Engineer: An arginine sits on a helix of our target, the HTH-type transcriptional regulator TtuA, where an 85-residue minibinder is modelled to dock.

The target is: MDRIVAAKVLLKTVERGSASAAAEELGMSRAMASRYIAAMEDWSGTRLLHRTTRQLSLTSAGERVLDMCREIVRVADAVREVASHAETPHGLLRVTAPAILAEAQLIPLLADFADVYPRIKVDLQISDRTIDLVQDRIDLAIRIANRLDPSLIAKRLGQCSSLLYASPRYLEQYGIPSGPEDLGSHRCLTYTHLGGTEWSLRNFESQIVTSVEGTFQTNDAVALRRAALSGLGIAMLPRFAADQEVRTGNLVVVLPAWQPATLGIHALYVSRKHLPMAARVLIDFLATRLPDL

The starting binder is: RRYPPGRFRIRLRFFVRHRRGADLDDIRRDLNAARATALWYIRYIIRKGGGDDDIRRLLLEIREKVRAWNPDVEVVGIDLTITPL

Folding the sequences together gives this model.
């Protein structure tokens, strides 16, 4: 059963309000259109349409699957346009990246990239969250992480180091921790997305994992930095995001003998074969120009 | 030795050795961050009644940390002057 045709049938059925109308437009029998819809439900493992005789309606799973079908059809249609793949890279490139990296590193590099590839338009979506690249129609995700979605292809772009930071105001009020064991009695600013309540720290001789807690949690590193600057607690931040604040005296390195794990910086995408040429040239551009941080 | 309460002028310099071909701007940035960190802790130590031994331990930690921050540079000497104002 051709899954691309099944995606088209589901889309057209919803668009036209009936399987009969979709079948007519797609040049197939109603029986075949019904088989393709059933194939989509079999593939997804759940019912996508309510079985009523009056009016077509999607289940909640059907609404989510329909969005994926739009992407399947879009990519399939793009195959017919590949005939001119020898041309200068061009088009819209949808990229997602964390705000902290975009501000400090990515956007300046994109300015240089635009000089080399002036026909590529970049749509940059700022997010630290886990993202479904297909559902959200993202060509390329830039992520700072050591745990990556195994269903995605990853190209390593570099790495960054982190330290612990707090404002002088916080430290005057709550004291300075002497070692990682003291973090349990401090207000630690945590990251919401995955396991942000355990900090792995290394010094010259050892590695320790300590549980941390506090009254502030966020899903964005820029917000995390602002919370630390405002005196809310101790934050783990990439050095590139905090070094200027240390030089100006707005943040202080906490536990300077201890270092969090180094994090990788990666470009993530769904398929090497279906990766737009604009994305390929951006990945190569970043891989050669993004410094270790 | 312990430092009496009051205001101080603190002058801190790092003497370094670096790998040939290293990025000097990165080294400068890392050393500036290390210097700012050391200066803040030295002032804190003095304010809390600490002395030369506390400052010496801090500076040894900072020396090790610079190496961890940037493997292209090594701090080979530290010059610290603390002068009452």

Analyst: Every structure and outcome here comes from comparing computed models, with nothing measured. That arginine is target R239, and the binder faces the site with two helices. All mutations are in the binder.

Engineer: Is E64→L affinity-enhancing, affinity-reducing or neutral?

Analyst: Neutral, by prediction. On helix 2, the glutamate only grazes target F204, whereas leucine settles against the ring, as does binder A68. The added nonpolar contact brings no clear gain, so the starting design remains the current lead.

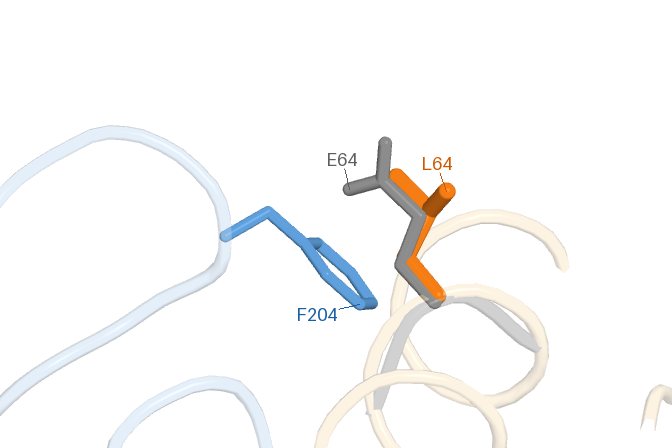
E64→L beside target F204, overlaid on the new pose, with the old side chain gray, the new one orange and the target blue. Here and below, any dashes link polar atoms that lie close in one sampled model; the description keeps to bonds found in a majority of the models.

Engineer: Does the Y44→R/E61→R mutant hold onto the target as well as before?

Analyst: No, it is predicted to hold less well. In the current lead, binder Y44 rests on target I176 and binder E61 on target A257. The mutant cannot be placed reliably, so its contacts are unknown, and neither arginine can be blamed alone.

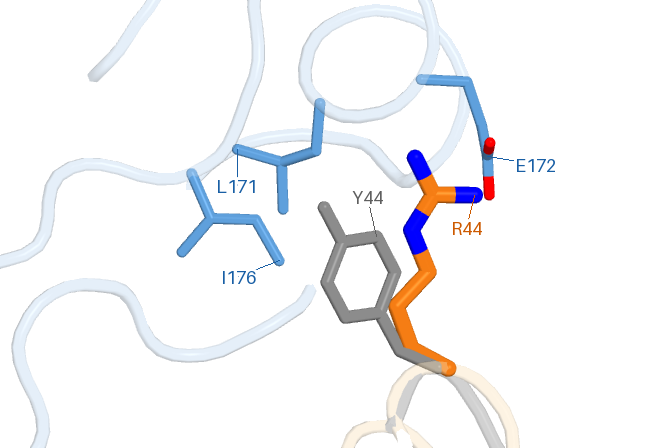
Y44→R laid onto the earlier pose, near target L171, E172 and I176.

Engineer: Does A33→Y weaken the interaction?

Analyst: No, predicted binding is essentially unaffected. This helix 1 alanine just brushes target D243 and V246. The tyrosine mutant's pose is uncertain, so contacts cannot explain the result, and alanine stays.

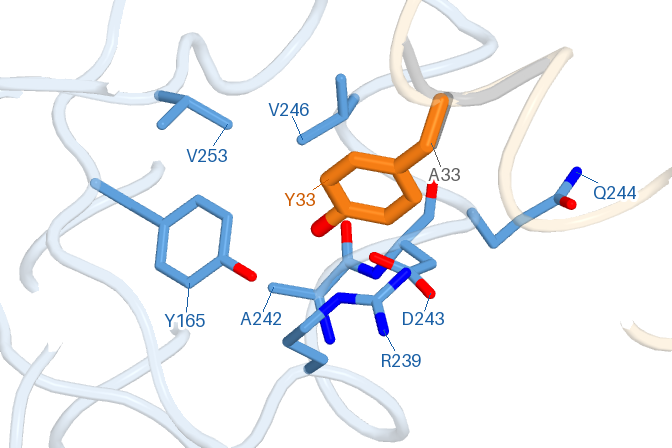
A33→Y laid onto the earlier pose, near target R239, D243, V246 and V253.

Engineer: Does W69→I bind more tightly or more loosely than the current lead?

Analyst: Far more tightly, in the prediction. On helix 2, tryptophan lies against target L163 and R239, while isoleucine keeps only R239. Losing a contact hardly explains the gain, though the bulky ring may fit awkwardly in these surroundings. This mutant becomes the current lead.

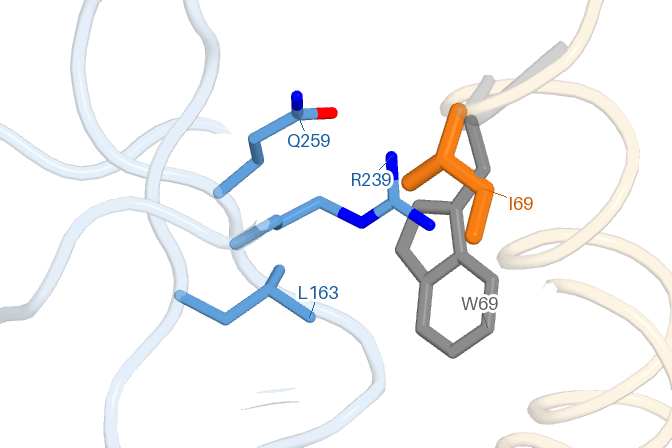
W69→I with target L163, R239 and Q259.

Engineer: Tighter or looser after I69→S?

Analyst: Looser, as modelled. Serine only skims target R239 and Q259, and binder K65 loses its hydrogen bonds to the backbone of target P256 and W258. A small polar group probably cannot cover the arginine's hydrocarbon stem as isoleucine does. I69 stays.

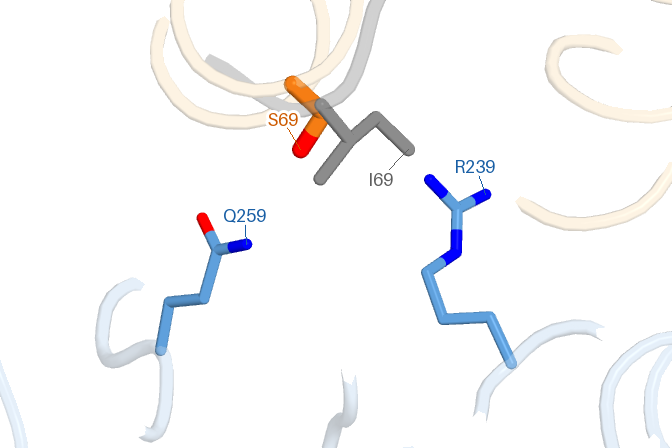
I69→S overlaid on the new pose, with target R239 and Q259.

Engineer: Would A33→V strengthen the grip?

Analyst: Yes, it strengthens predicted binding. Alanine scarcely reaches target D243, V246 and R247, while valine nestles against them. Its compact branch seems to fill a shallow gap along that target helix. V33 joins the current lead.

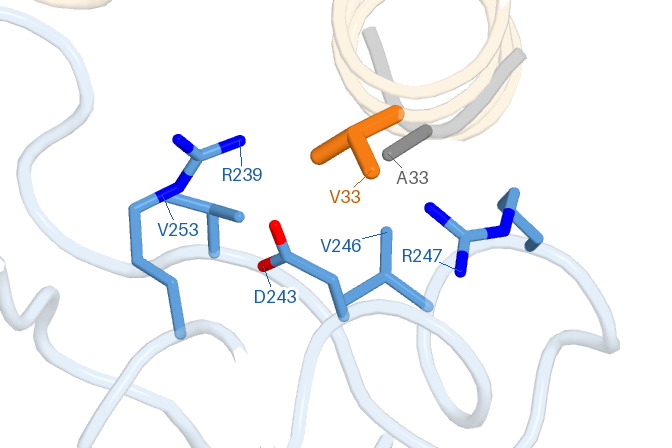
A33→V facing target D243, V246 and R247.

Engineer: How would you categorise E61→I?

Analyst: As affinity-enhancing, in the model. Glutamate contacts target A257, and isoleucine extends that to P256, although binder K65 slips off A257. A nonpolar side chain plausibly suits this proline and alanine better than a charged one. I61 is carried forward.

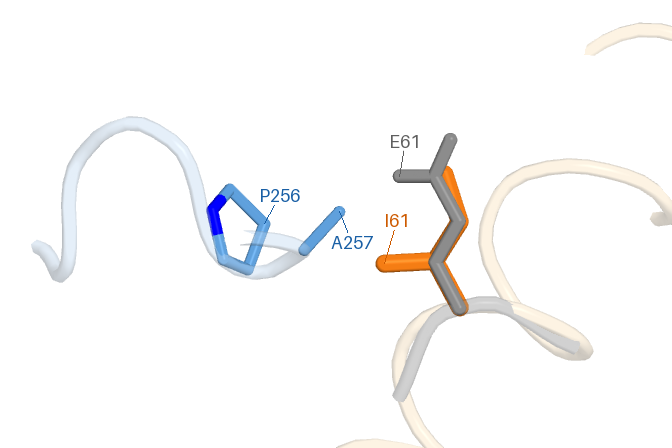
E61→I beside target P256 and A257.

Engineer: Does the V33→W mutant hold on as well?

Analyst: No, its expected hold is weaker. Tryptophan keeps target D243 and V246, hydrogen-bonds to D243 and reaches L163 and V253, but gives up valine's contact with R247. The ring may be too large to seat as neatly, despite touching more. Valine stays.

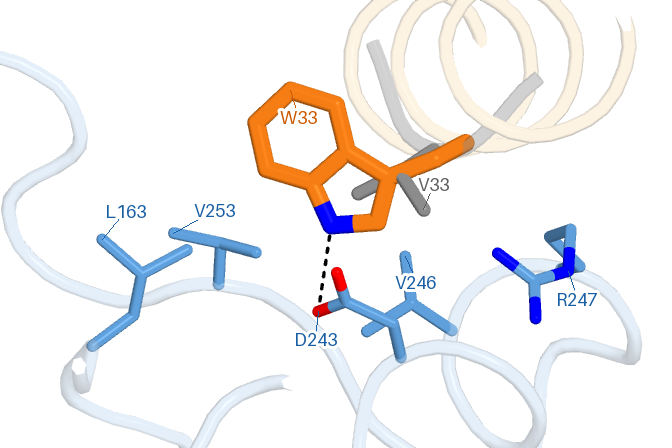
V33→W among target L163, D243, V246, R247 and V253.

Engineer: Does R29→A/A36→L weaken the interaction?

Analyst: Yes, the predicted loss is large. On helix 1, binder R29 lies against target R247 and makes a backbone hydrogen bond with it, whereas alanine hardly reaches it. Leucine at 36 keeps target V246 and adds R247, but binder N32 loses R247, and binder V33 loses both. The patch appears disturbed, though the mutations' separate effects are unknown. Neither is kept.

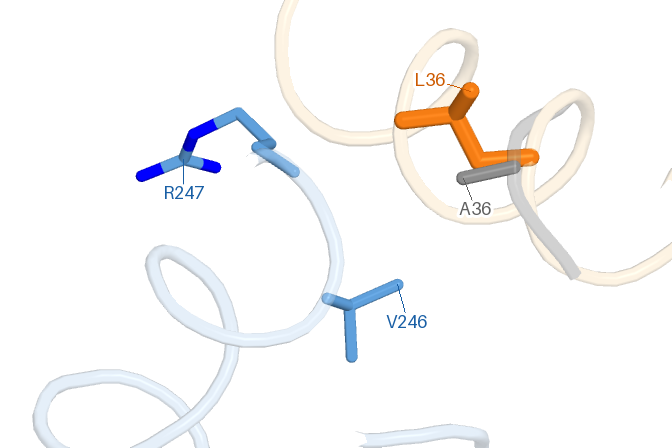
A36→L beside target V246 and R247.

Engineer: Does R47→E bind more tightly or more loosely?

Analyst: Far more loosely, by prediction. Binder R47, on helix 1, forms a salt bridge with target E172. Glutamate finds no stable contact and is probably repelled by the like charge. Binder R29's backbone hydrogen bond to target R247 also disappears. R47 stays.

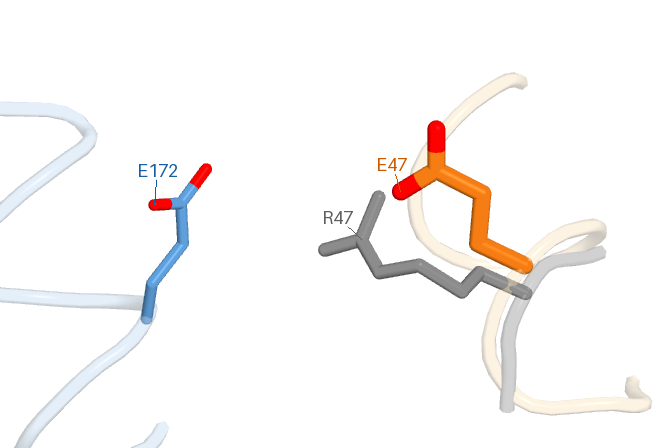
R47→E opposite target E172.

Engineer: Tighter or looser after Y44→Q?

Analyst: Neither, really, as computed. Glutamine leans on target I176 as tyrosine does, which suggests this helix 1 contact needs no aromatic ring. The current lead keeps Y44.

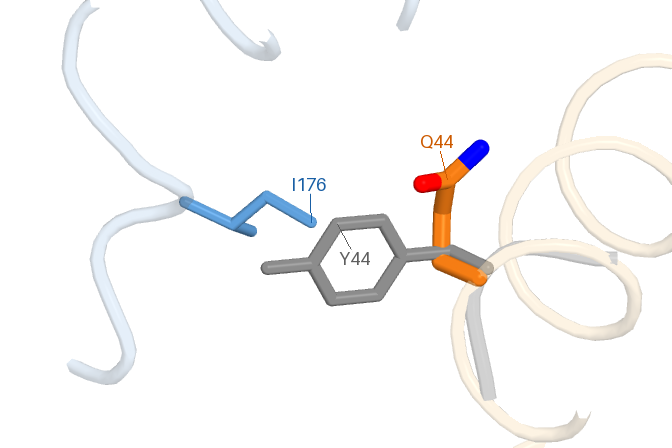
Y44→Q overlaid on the new pose, beside target I176.

Engineer: Would R29→Y/I69→E strengthen the grip?

Analyst: No, the modelled grip weakens. Tyrosine lies against target D243 and R247 without the old backbone hydrogen bond, and binder N32 loses R247. Glutamate trades isoleucine's packing against target R239 for a salt bridge. Either mutation could be responsible, but a new charge pair evidently guarantees no gain. Both are dropped.

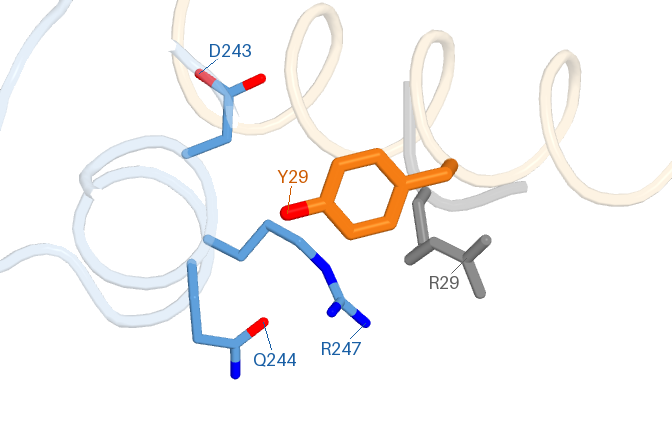
R29→Y near target D243, Q244 and R247.

Engineer: Which category fits K65→A/I69→W?

Analyst: Affinity-enhancing, by prediction, and it becomes the current lead. Alanine still touches target P256 but lacks lysine's hydrogen bonds to the backbone of P256 and W258. Where isoleucine meets only target R239, tryptophan also spreads over L163, V253, P256 and Q259, and hydrogen-bonds to the P256 backbone. Binder Y44 gains target E172 and binder E64 gains target A257, while binder R29 leaves target R247 and binder Y41 leaves target P256.

Tryptophan fares far worse than isoleucine in the starting design, so trimming the lysine, one helical turn away, may free both room and a backbone partner for the ring. That is an inference, since K65→A never appears alone and positions 33 and 61 also differ from the start.

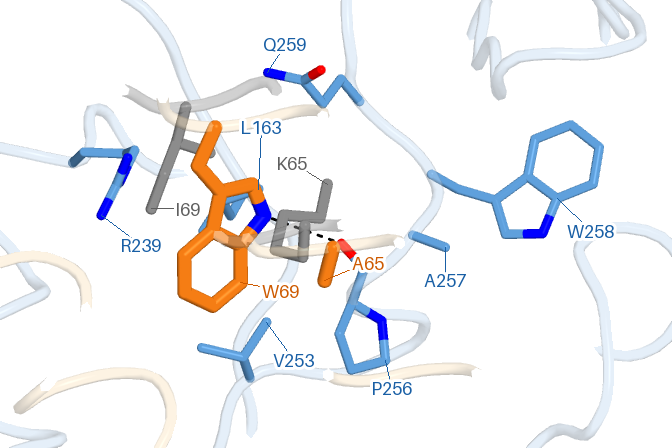
K65→A/I69→W with target L163, R239, V253, P256, W258 and Q259.

Engineer: Does the D30→G mutant still hold on as well?

Analyst: Yes, about as well, in the model. The helix 1 aspartate forms a salt bridge with target R239 but also sits near the negative D243. Glycine barely reaches R239, so losing attraction and repulsion together may even out. D30 stays.

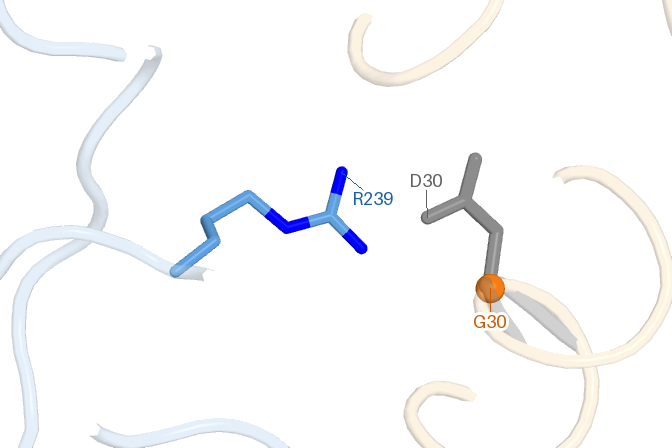
D30→G overlaid on the new pose, beside target R239.

Engineer: Does A36→M weaken the interaction?

Analyst: No, computed binding is essentially unchanged. Methionine keeps alanine's contact with target V246 and adds R247. A long, flexible side chain seems tolerated here without any benefit, so alanine stays.

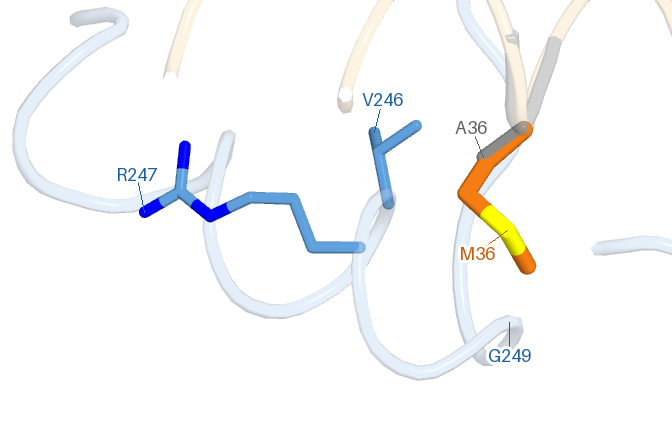
A36→M near target V246, R247 and G249.

Engineer: Which design is best overall?

Analyst: The A33→V/E61→I/K65→A mutant, with W69 as at the start. It has a confidently modelled interface and is predicted to bind far better than the starting design.

Its sequence is: RRYPPGRFRIRLRFFVRHRRGADLDDIRRDLNVARATALWYIRYIIRKGGGDDDIRRLLLIIREAVRAWNPDVEVVGIDLTITPL

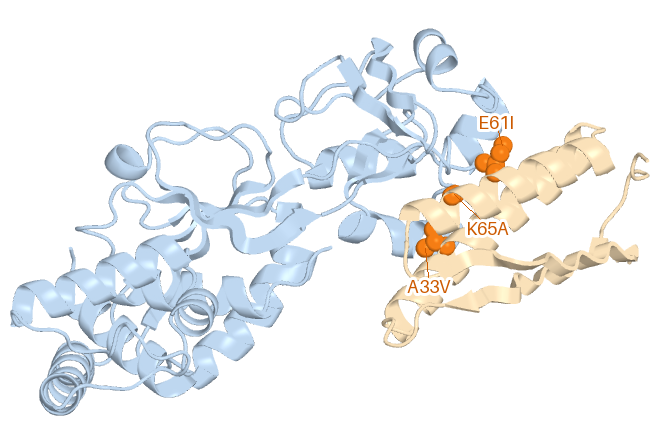
The final complex, with the target pale blue, the binder pale orange and side chains that differ from the start as orange spheres.

Engineer: What does this target want from a binder?

Analyst: The predictions favor a largely nonpolar face, with a positive charge at binder position 47 to meet target E172. On helix 1, W40 sits among target P168, L171, I176 and V252, Y41 hydrogen-bonds to the backbone of target V253, and T37 rests on that valine, though no mutant tests these. Compact valine suits position 33, against target D243 and V246. On helix 2, they favor isoleucine at 61 against target P256, and a small residue at 65 paired with tryptophan at 69. With lysine at 65, isoleucine is the preferred residue at 69.

Binder positions 30, 36, 44 and 64 each tolerate a substitution without gain. The predictions argue against a negative charge at 47, serine at 69 and tryptophan at 33, and against the pairs Y44→R/E61→R, R29→A/A36→L and R29→Y/I69→E.